Reshaping a minibinder against an enoyl-CoA hydratase/isomerase

The surface this binder covers is an exposed strand edge flanked by helices, on an enoyl-CoA hydratase/isomerase family protein from Actinomycetes. The 73-residue minibinder pairs its third strand with that edge through backbone hydrogen bonds and lays its helix alongside. All structures and binding outcomes here are computed, not measured.

Target sequence: MFHDLSTSRLVTIAQVEGRVRGAGNEFVRGCDLCFAARETAVFAQFEAAFGQLAGGGGVQHLARLLGRNRALEVVLSADDYDADLAERYGWINRALPAAELGGFVTRLAQRIGALPQAGHVAVKDRINGIALAPREEFRRDSDDFGASVRRPRGSSQR

Starting binder: DEDDEPKRIKIIVDDDDDDEKKASFKAYLTPNGNIVIYIPKDPSEDAFKLLLLFIELLIRDKIDELKELLEKK

The two are predicted to dock like this:
């Protein structure tokens, strides 16, 4: 469950080199941190193009990260966004040159890992109490997605 | 390179149909409790679903079960 990813005692860092769409975006939104290759990373939440509501928490995360207007733009357009625009919108932490991305993430993970896990757990719990949607909203979105998928034929998700 | 950091568990999920390198998801549990998740350029849906299973086991602290699944994989 993607909500459980966000409430995990572990710090999760997504290093994105490529395409993060649909359920893939919902997984990456569930991670604590996201860094992306400027040249190649692409982000989208496109379920509305198929008459569907994203069921893995994507709308919950995007509304909080982007604010109402930009979240609606992203979801309603169902369009692809490059890493620089995603960074500008607050969708991800940073877009970095692909050649530098791995080294940056490694150094950040090392710095975080040198700090006490109890501190990570406490801070993450406090921030989630403010910024993570309640589990009930994730469940509601998941139920609505399941209902919509049973109607359409041949729909695929990424 | 990206393996300079000590790792307890390394998860690699390959795409059976295409370029193995481009399609591989990777996840690393560091000794200090971080997960680094690498998202390749063109990930397959099947590889993604398998990654989710491994990550769920990891965040629920089911390390023995995770190790058994990785040995079968």
């Amino acid at each position: 469950m993607f909500h459980d990813l966000s409430t995990s005692r572990l710090v999760t860092i997504a290093q994105v080199e490529g395409r993060v769409r649909g359920a893939g975006n919902e997984f990456v939104r569930g991670c604590d941190l996201c860094f992306a290759a400027r040249e190649t990373a692409v982000f989208a939440q496109f379920e509305a193009a198929f008459g569907q509501l994203a069921g893995g928490g994507g709308v919950q995360h995007l509304a909080r990260l982007l604010g109402r207007n930009r979240a609606l733009e992203v979801v309603l357009s169902a369009d692809d966004y490059d890493a620089d625009l995603a960074e500008r919108y607050g969708w991800i932490n940073r877009a970095l040159p692909a050649a530098e991305l791995g080294g940056f993430v490694t150094r950040l993970a090392q710095r975080i890992g040198a700090l006490p896990q109890a501190g990570h757990v406490a801070v993450k719990d406090r921030i989630n109490g403010i910024a993570l949607a309640p589990r009930e909203e994730f469940r509601r979105d998941s139920d609505d997605f399941g209902a919509s998928v049973r109607r359409p034929r041949g729909s695929s998700q990424r | 390179d990206e393996d300079d950091e000590p790792k307890r568990i390394k998860i690699i999920v390959d795409d059976d149909d295409d370029d193995e390198k481009k399609a591989s998801f990777k996840a690393y549990l560091t000794p200090n409790g971080n997960i680094v998740i690498y998202i390749p350029k063109d990930p397959s849906e099947d590889a993604f679903k398998l990654l989710l299973l491994f990550i769920e086991l990891l965040i629920r602290d089911k390390i023995d079960e995770l190790k058994e699944l990785l040995e079968k994989k």

Each round mutates the running best, initially the starting binder, and only a predicted improvement is carried forward. Residues belong to the binder unless labeled as the target's.

Round 1 makes D4Q, at a loop position with no lasting target contact. With this mutation, the predicted verdict is impaired binding. The variant cannot be placed confidently on the target, and the contacts do not explain why.

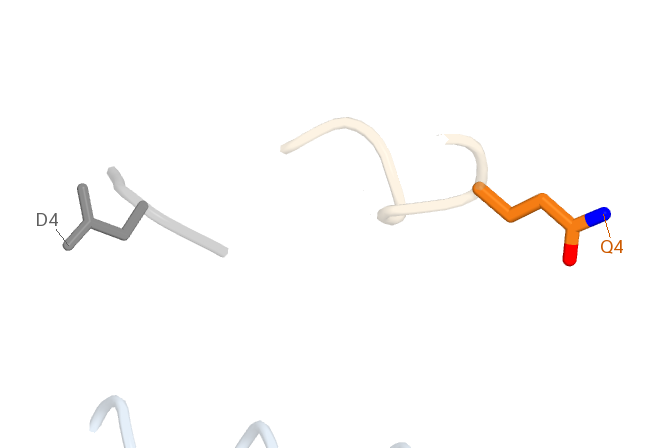
D4Q laid onto the earlier pose, with the old side chain gray and the new one orange; target residues, blue in close-ups, are too distant to appear. Only one of the repeated predictions is pictured each time, with dashes for its possible hydrogen bonds; the text counts only contacts that most of the models share.

Round 2 models N34Q in the third strand, where N34 hydrogen bonds to the backbone of target A109 and touches target I112. It appears to impair binding severely. No reliable pose emerges, perhaps because the extra methylene pushes the polar amide out of position.

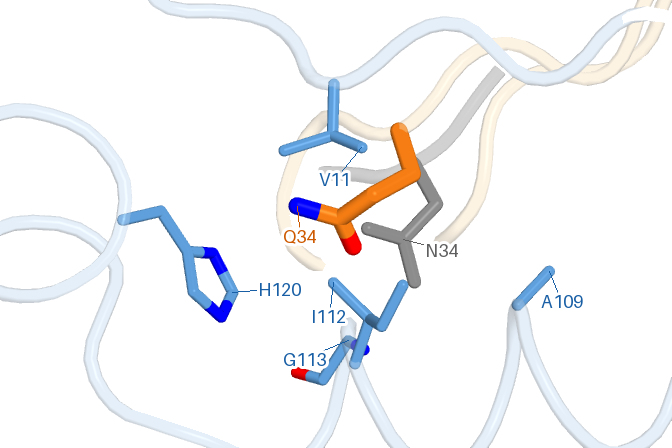
N34Q with target V11, A109, I112, G113 and H120.

Round 3 tries D42E/R60N. D42, in a loop, grazes target R19, while R60, on the helix, forms a salt bridge with target D4. One would expect this variant to bind more tightly, and it becomes the running best. E42 still only grazes target R19, and N60 gives up the salt bridge, so the contacts leave the gain unexplained.

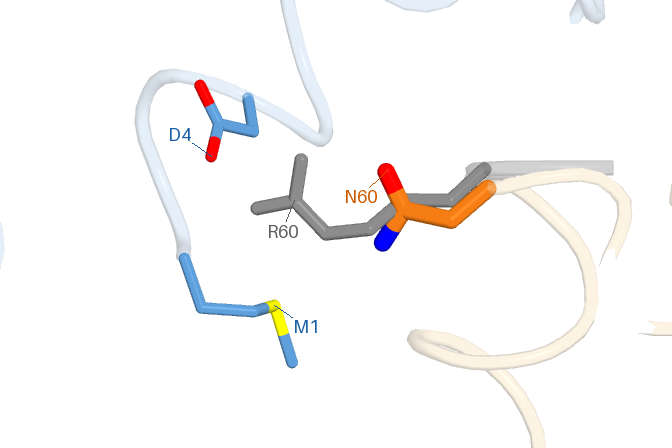
R60N with target M1 and D4.

Round 4 makes L52E on the helix, where leucine rests against target M1, F2 and F27. The computed verdict is weaker binding. Glutamate keeps the same neighbors, but probably pays for shedding water to bring its charge among nonpolar side chains.

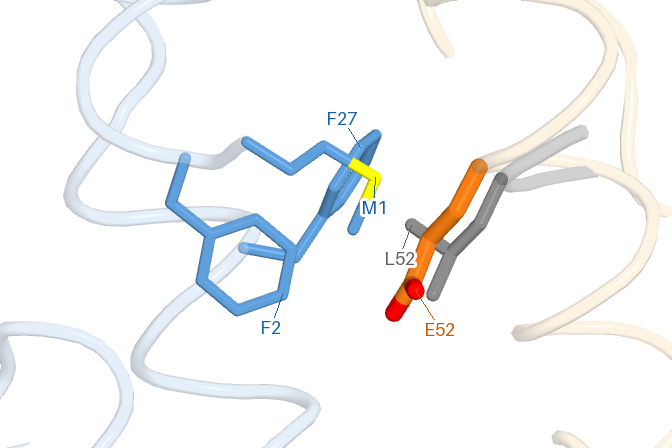
L52E with target M1, F2 and F27.

Round 5 models G33F, replacing a strand glycine that just brushes target L10. Predicted binding falls sharply, and the variant has no dependable pose. There may be little room for a side chain here, or the backbone may need glycine's flexibility.

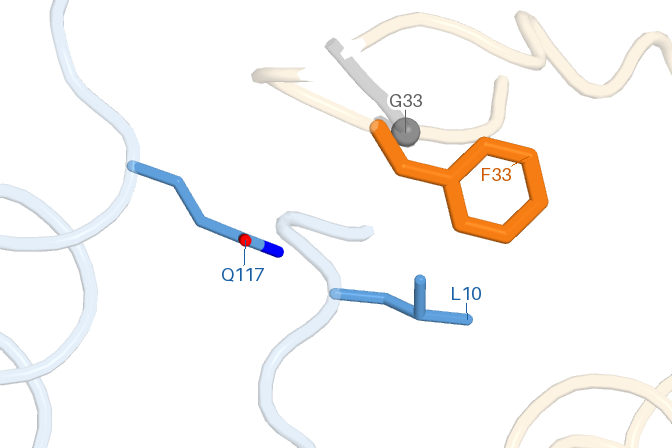
G33F with target L10 and Q117.

Round 6 combines I39L/I55V/I59Q. In the strand, I39 meets target V16 and V28; on the helix, I55 meets target F27, and I59 meets target D4, L5 and S8. One would expect far weaker binding than with the running best. The pose becomes uncertain. Altering several nonpolar contacts at once may loosen the fit, but no single mutation can be blamed.

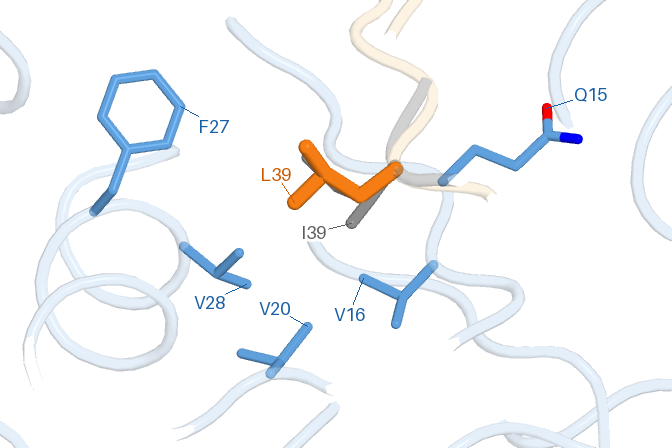
I39L with target Q15, V16, V20, F27 and V28.

Round 7 introduces N34I/I39F/I59L. N34 by now touches target V11, I39 lies against target V16 and V28, and I59 against target D4, L5 and S8. The predicted verdict is improvement, and all three mutations are kept. I34 spans target V11, A109, I112 and G113. F39 preserves the strand pairing and also reaches target F27, while L59 touches only target L5. Fuller nonpolar packing on both faces of the strand is a plausible cause, though the credit cannot be divided.

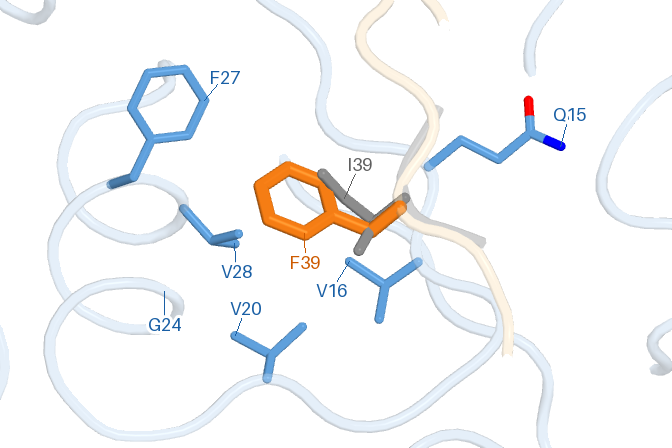
I39F with target V16, V20, G24, F27 and V28.

Round 8 models I34L/I37Y. I34 holds the contacts just described, while I37 pairs with the backbone of target I13 and Q15 and touches target F27. The combination appears to impair binding in the model. L34 loses target G113; Y37 adds target T12 and C31, but L52 parts from target F27. The larger ring may crowd the helix, or leucine may fit less well.

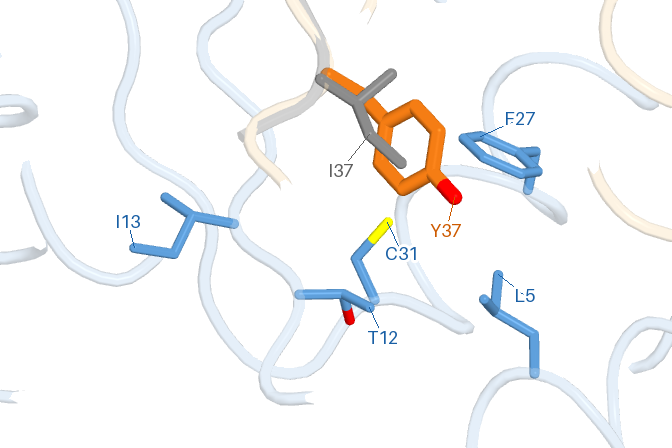
I37Y with target L5, T12, I13, F27 and C31.

Round 9 tries G33K/K41R. G33 now shares a backbone hydrogen bond with target V11, and K41, in a loop, leans on target E17. This variant would be expected to bind more weakly. K33 keeps the bond and reaches target L10 and Q117, whereas R41 leaves target E17 and merely skims target G18. A preference for glycine at 33 would fit round 5 too, although K41R may contribute.

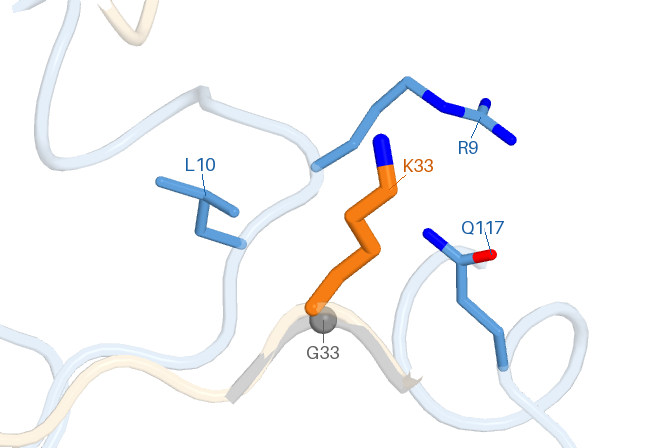
G33K with target R9, L10 and Q117.

Round 10 makes F39L/E45D. F39 nestles against target V16, F27 and V28, while E45, on the helix, has no persistent contact. With both introduced, the computed verdict is severe impairment. L39 keeps the strand pairing and gains target A14 but loses target F27. The missing aromatic ring is the likelier cause, though aspartate also suits helices less well than glutamate.

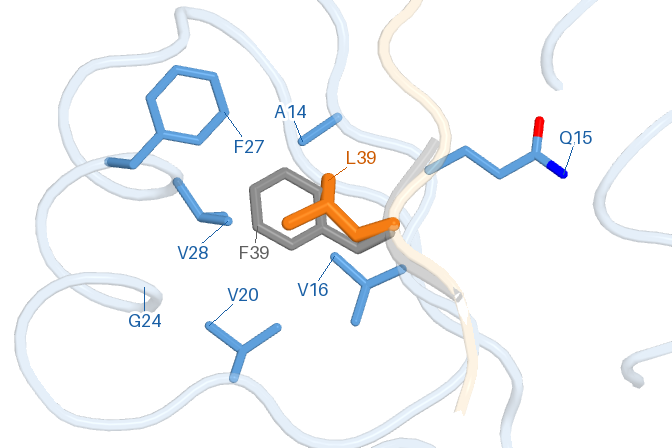
F39L with target A14, V16, F27 and V28.

Round 11 models Y38R/P40I. Y38 lies along target Q15 and E17, and P40, in the next loop, meets the backbone of target G18. The pair is predicted to enhance binding and joins the running best. R38 keeps tyrosine's neighbors and adds a salt bridge to target E17. I40 makes only glancing contact, and F39 now hydrogen bonds to the backbone of target G18. Charge pairing, a loop freed of proline, or both could account for the gain.

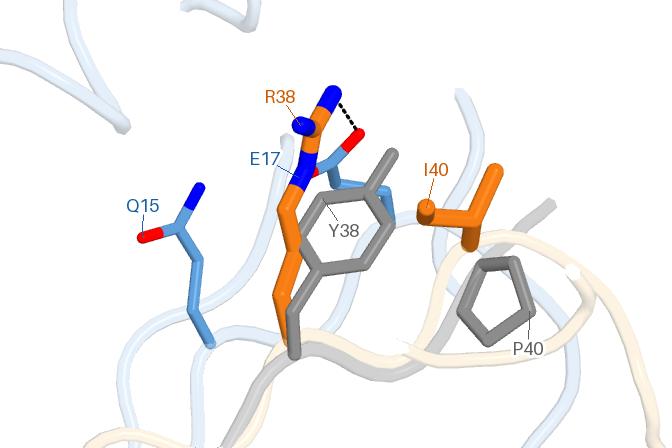
Y38R/P40I with target Q15 and E17.

Round 12 tries I34F/R38F. I34 sits among target V11, I13, A109, I112 and G113, and R38 pairs with target E17. One would expect much weaker binding. The pose shifts, with F34 and F38 taking over contacts formerly made by I35 and I37. This suggests that the strand slips by one residue to accommodate the rings.

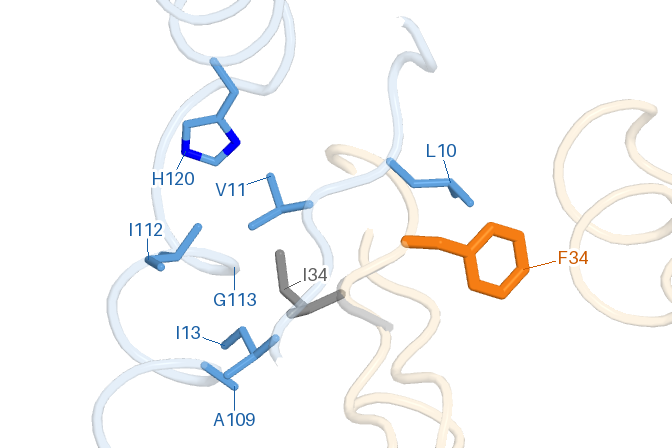
I34F with target L10, V11, I13, A109 and I112.

Round 13 introduces D4K/N32A/I35L. D4 is clear of the target, loop residue N32 touches target G113, and strand residue I35 touches target L10 and T12. The predicted verdict is essentially no change, so the running best stands. A32 and L35 reproduce the old contacts and K4 makes none, which probably explains the tolerance.

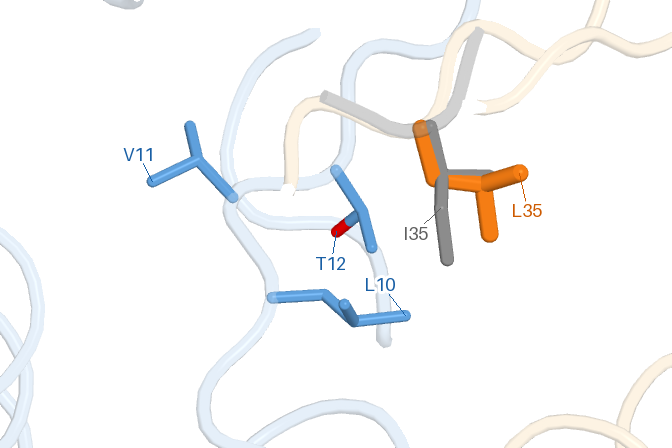
I35L with target L10, V11 and T12.

Round 14 models L29P/I34M/L59Y. L29, in the second strand, has no stable contact at this stage; I34 occupies its site around target V11 and I112, and L59 touches target L5 and S8. Modeled binding drops steeply. M34 loses target G113, and Y59 moves to target D4 and hydrogen bonds to target R135. P29 stays off the target, but proline lacks a backbone NH and may disrupt the binder's own sheet. Any of the three could be responsible.

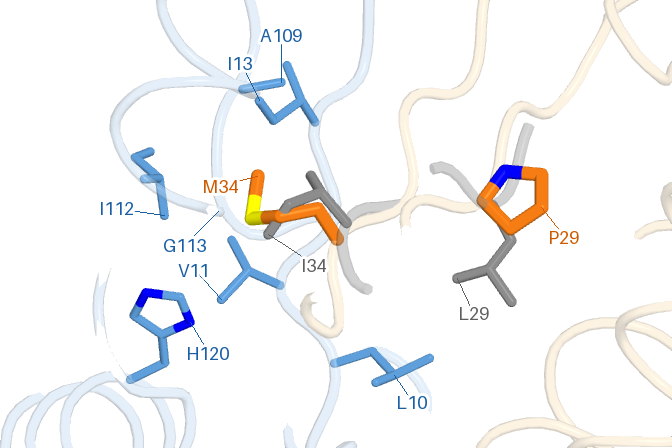
L29P/I34M with target L10, V11, I13, A109, I112 and G113.

Round 15 tries D46E/F48M on the helix. D46 has no regular partner, while F48 covers target F2, A23, G24 and F27. The expectation is weaker binding than with the running best. E46 remains out of contact and M48 retains only target G24 and F27, suggesting that a slender chain covers this patch less well than a ring.

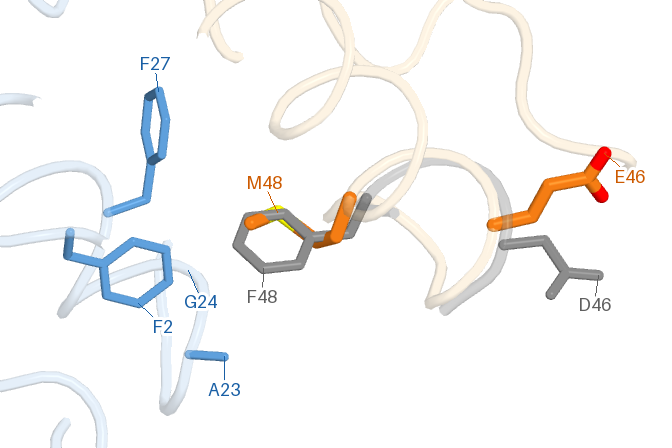
D46E/F48M with target F2, A23, G24 and F27.

Round 16 makes D15N, in a loop away from the interface. The computed verdict is improved binding, and the mutation is carried forward. N15 does not engage the target either, so contacts offer no explanation. Removing a charge from a very acidic loop might ease repulsion within the binder.

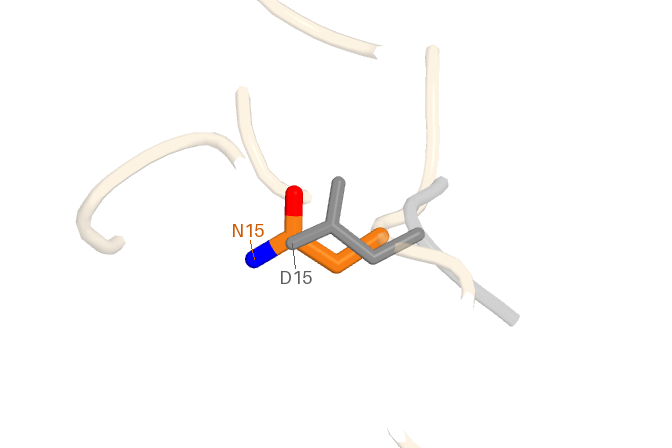
D15N, with no target residue near enough to draw.

Round 17 models D4K alone, again replacing an aspartate without a target partner. It appears to leave predicted binding about the same and is not kept. K4 finds no partner, and a new hydrogen bond from E5 to target Q110 brings no evident benefit.

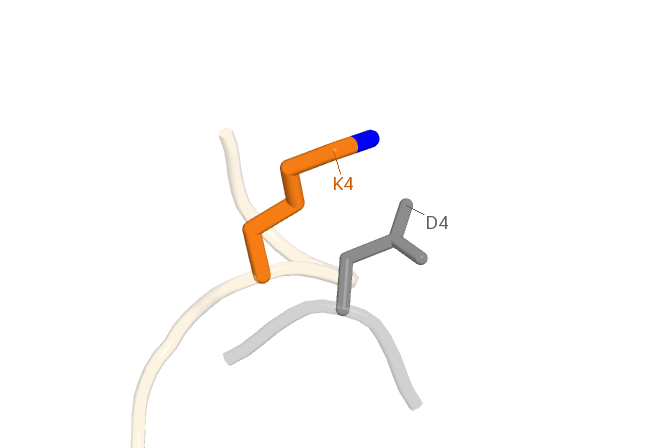
D4K, with no target residue near enough to draw.

Round 18 tries V36I/F48M. V36, in the strand, touches target V105, and F48 covers target F2, A23, G24 and F27. One would expect this variant to bind less tightly. I36 adds target A109, but M48 holds only target G24. The parallel with round 15 points toward the lost ring, although F48M is not tested alone.

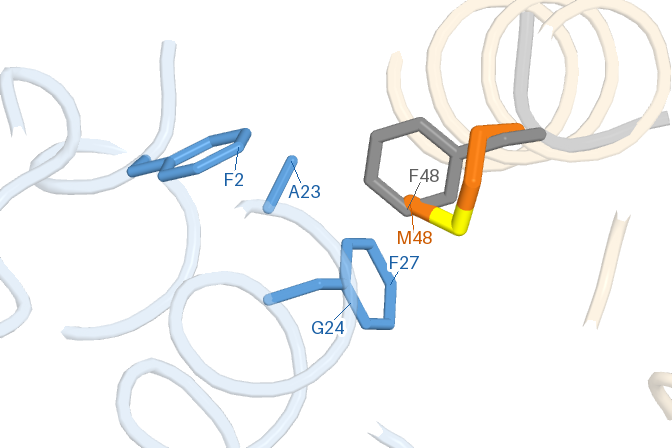
F48M with target F2, A23, G24 and F27.

Round 19 introduces I35L/L52E. I35 rests on target L10 and T12, and L52 on target F2 and F27. The predicted verdict is impairment. L35 preserves its contacts, whereas E52 scarcely reaches target F2. Glutamate is the likely cause, since it hurts alone in round 4 and I35L is tolerated in round 13.

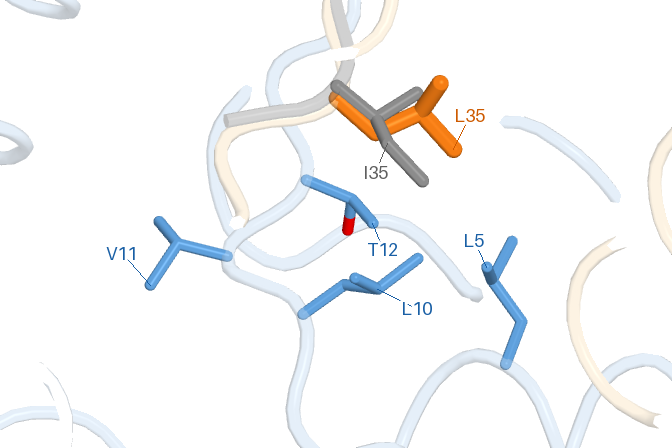
I35L with target L5, L10, V11 and T12.

The overall best is the design from round 16, carrying D15N/N34I/Y38R/I39F/P40I/D42E/I59L/R60N. Its interface is modeled with confidence, and it is predicted to bind far better than the starting binder.

Final binder: DEDDEPKRIKIIVDNDDDDEKKASFKAYLTPNGIIVIRFIKEPSEDAFKLLLLFIELLLNDKIDELKELLEKK

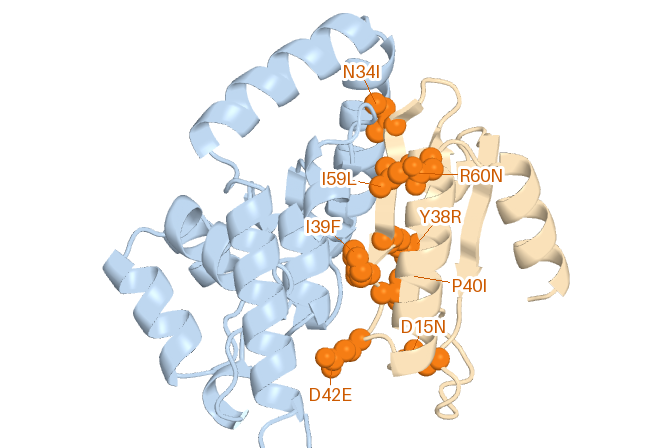
The final complex, with the target pale blue, the binder pale orange and the mutated side chains as orange spheres.

The predictions favor a binder whose I35, I37 and F39 pair with the target backbone from V11 to G18. Along that strand they prefer glycine at 33, isoleucine at 34 against target V11, A109 and I112, arginine at 38 beside target E17, and an aromatic ring at 39 near target F27 and V28. Several of these preferences rest on combined mutations. On the helix, they favor phenylalanine at 48 and nonpolar side chains at 51, 52 and 55 around target F27, with L59 against target L5.

The predictions argue against a negative charge at 52, bulk at 33, glutamine at 34, and giving up the rings at 39 or 48. They also disfavor combinations that add rings at 34, 37 or 38, or put proline in the second strand. Extra contacts alone do not ensure better predicted binding: this target appears to want an undisturbed strand pairing, backed by closely fitted nonpolar side chains.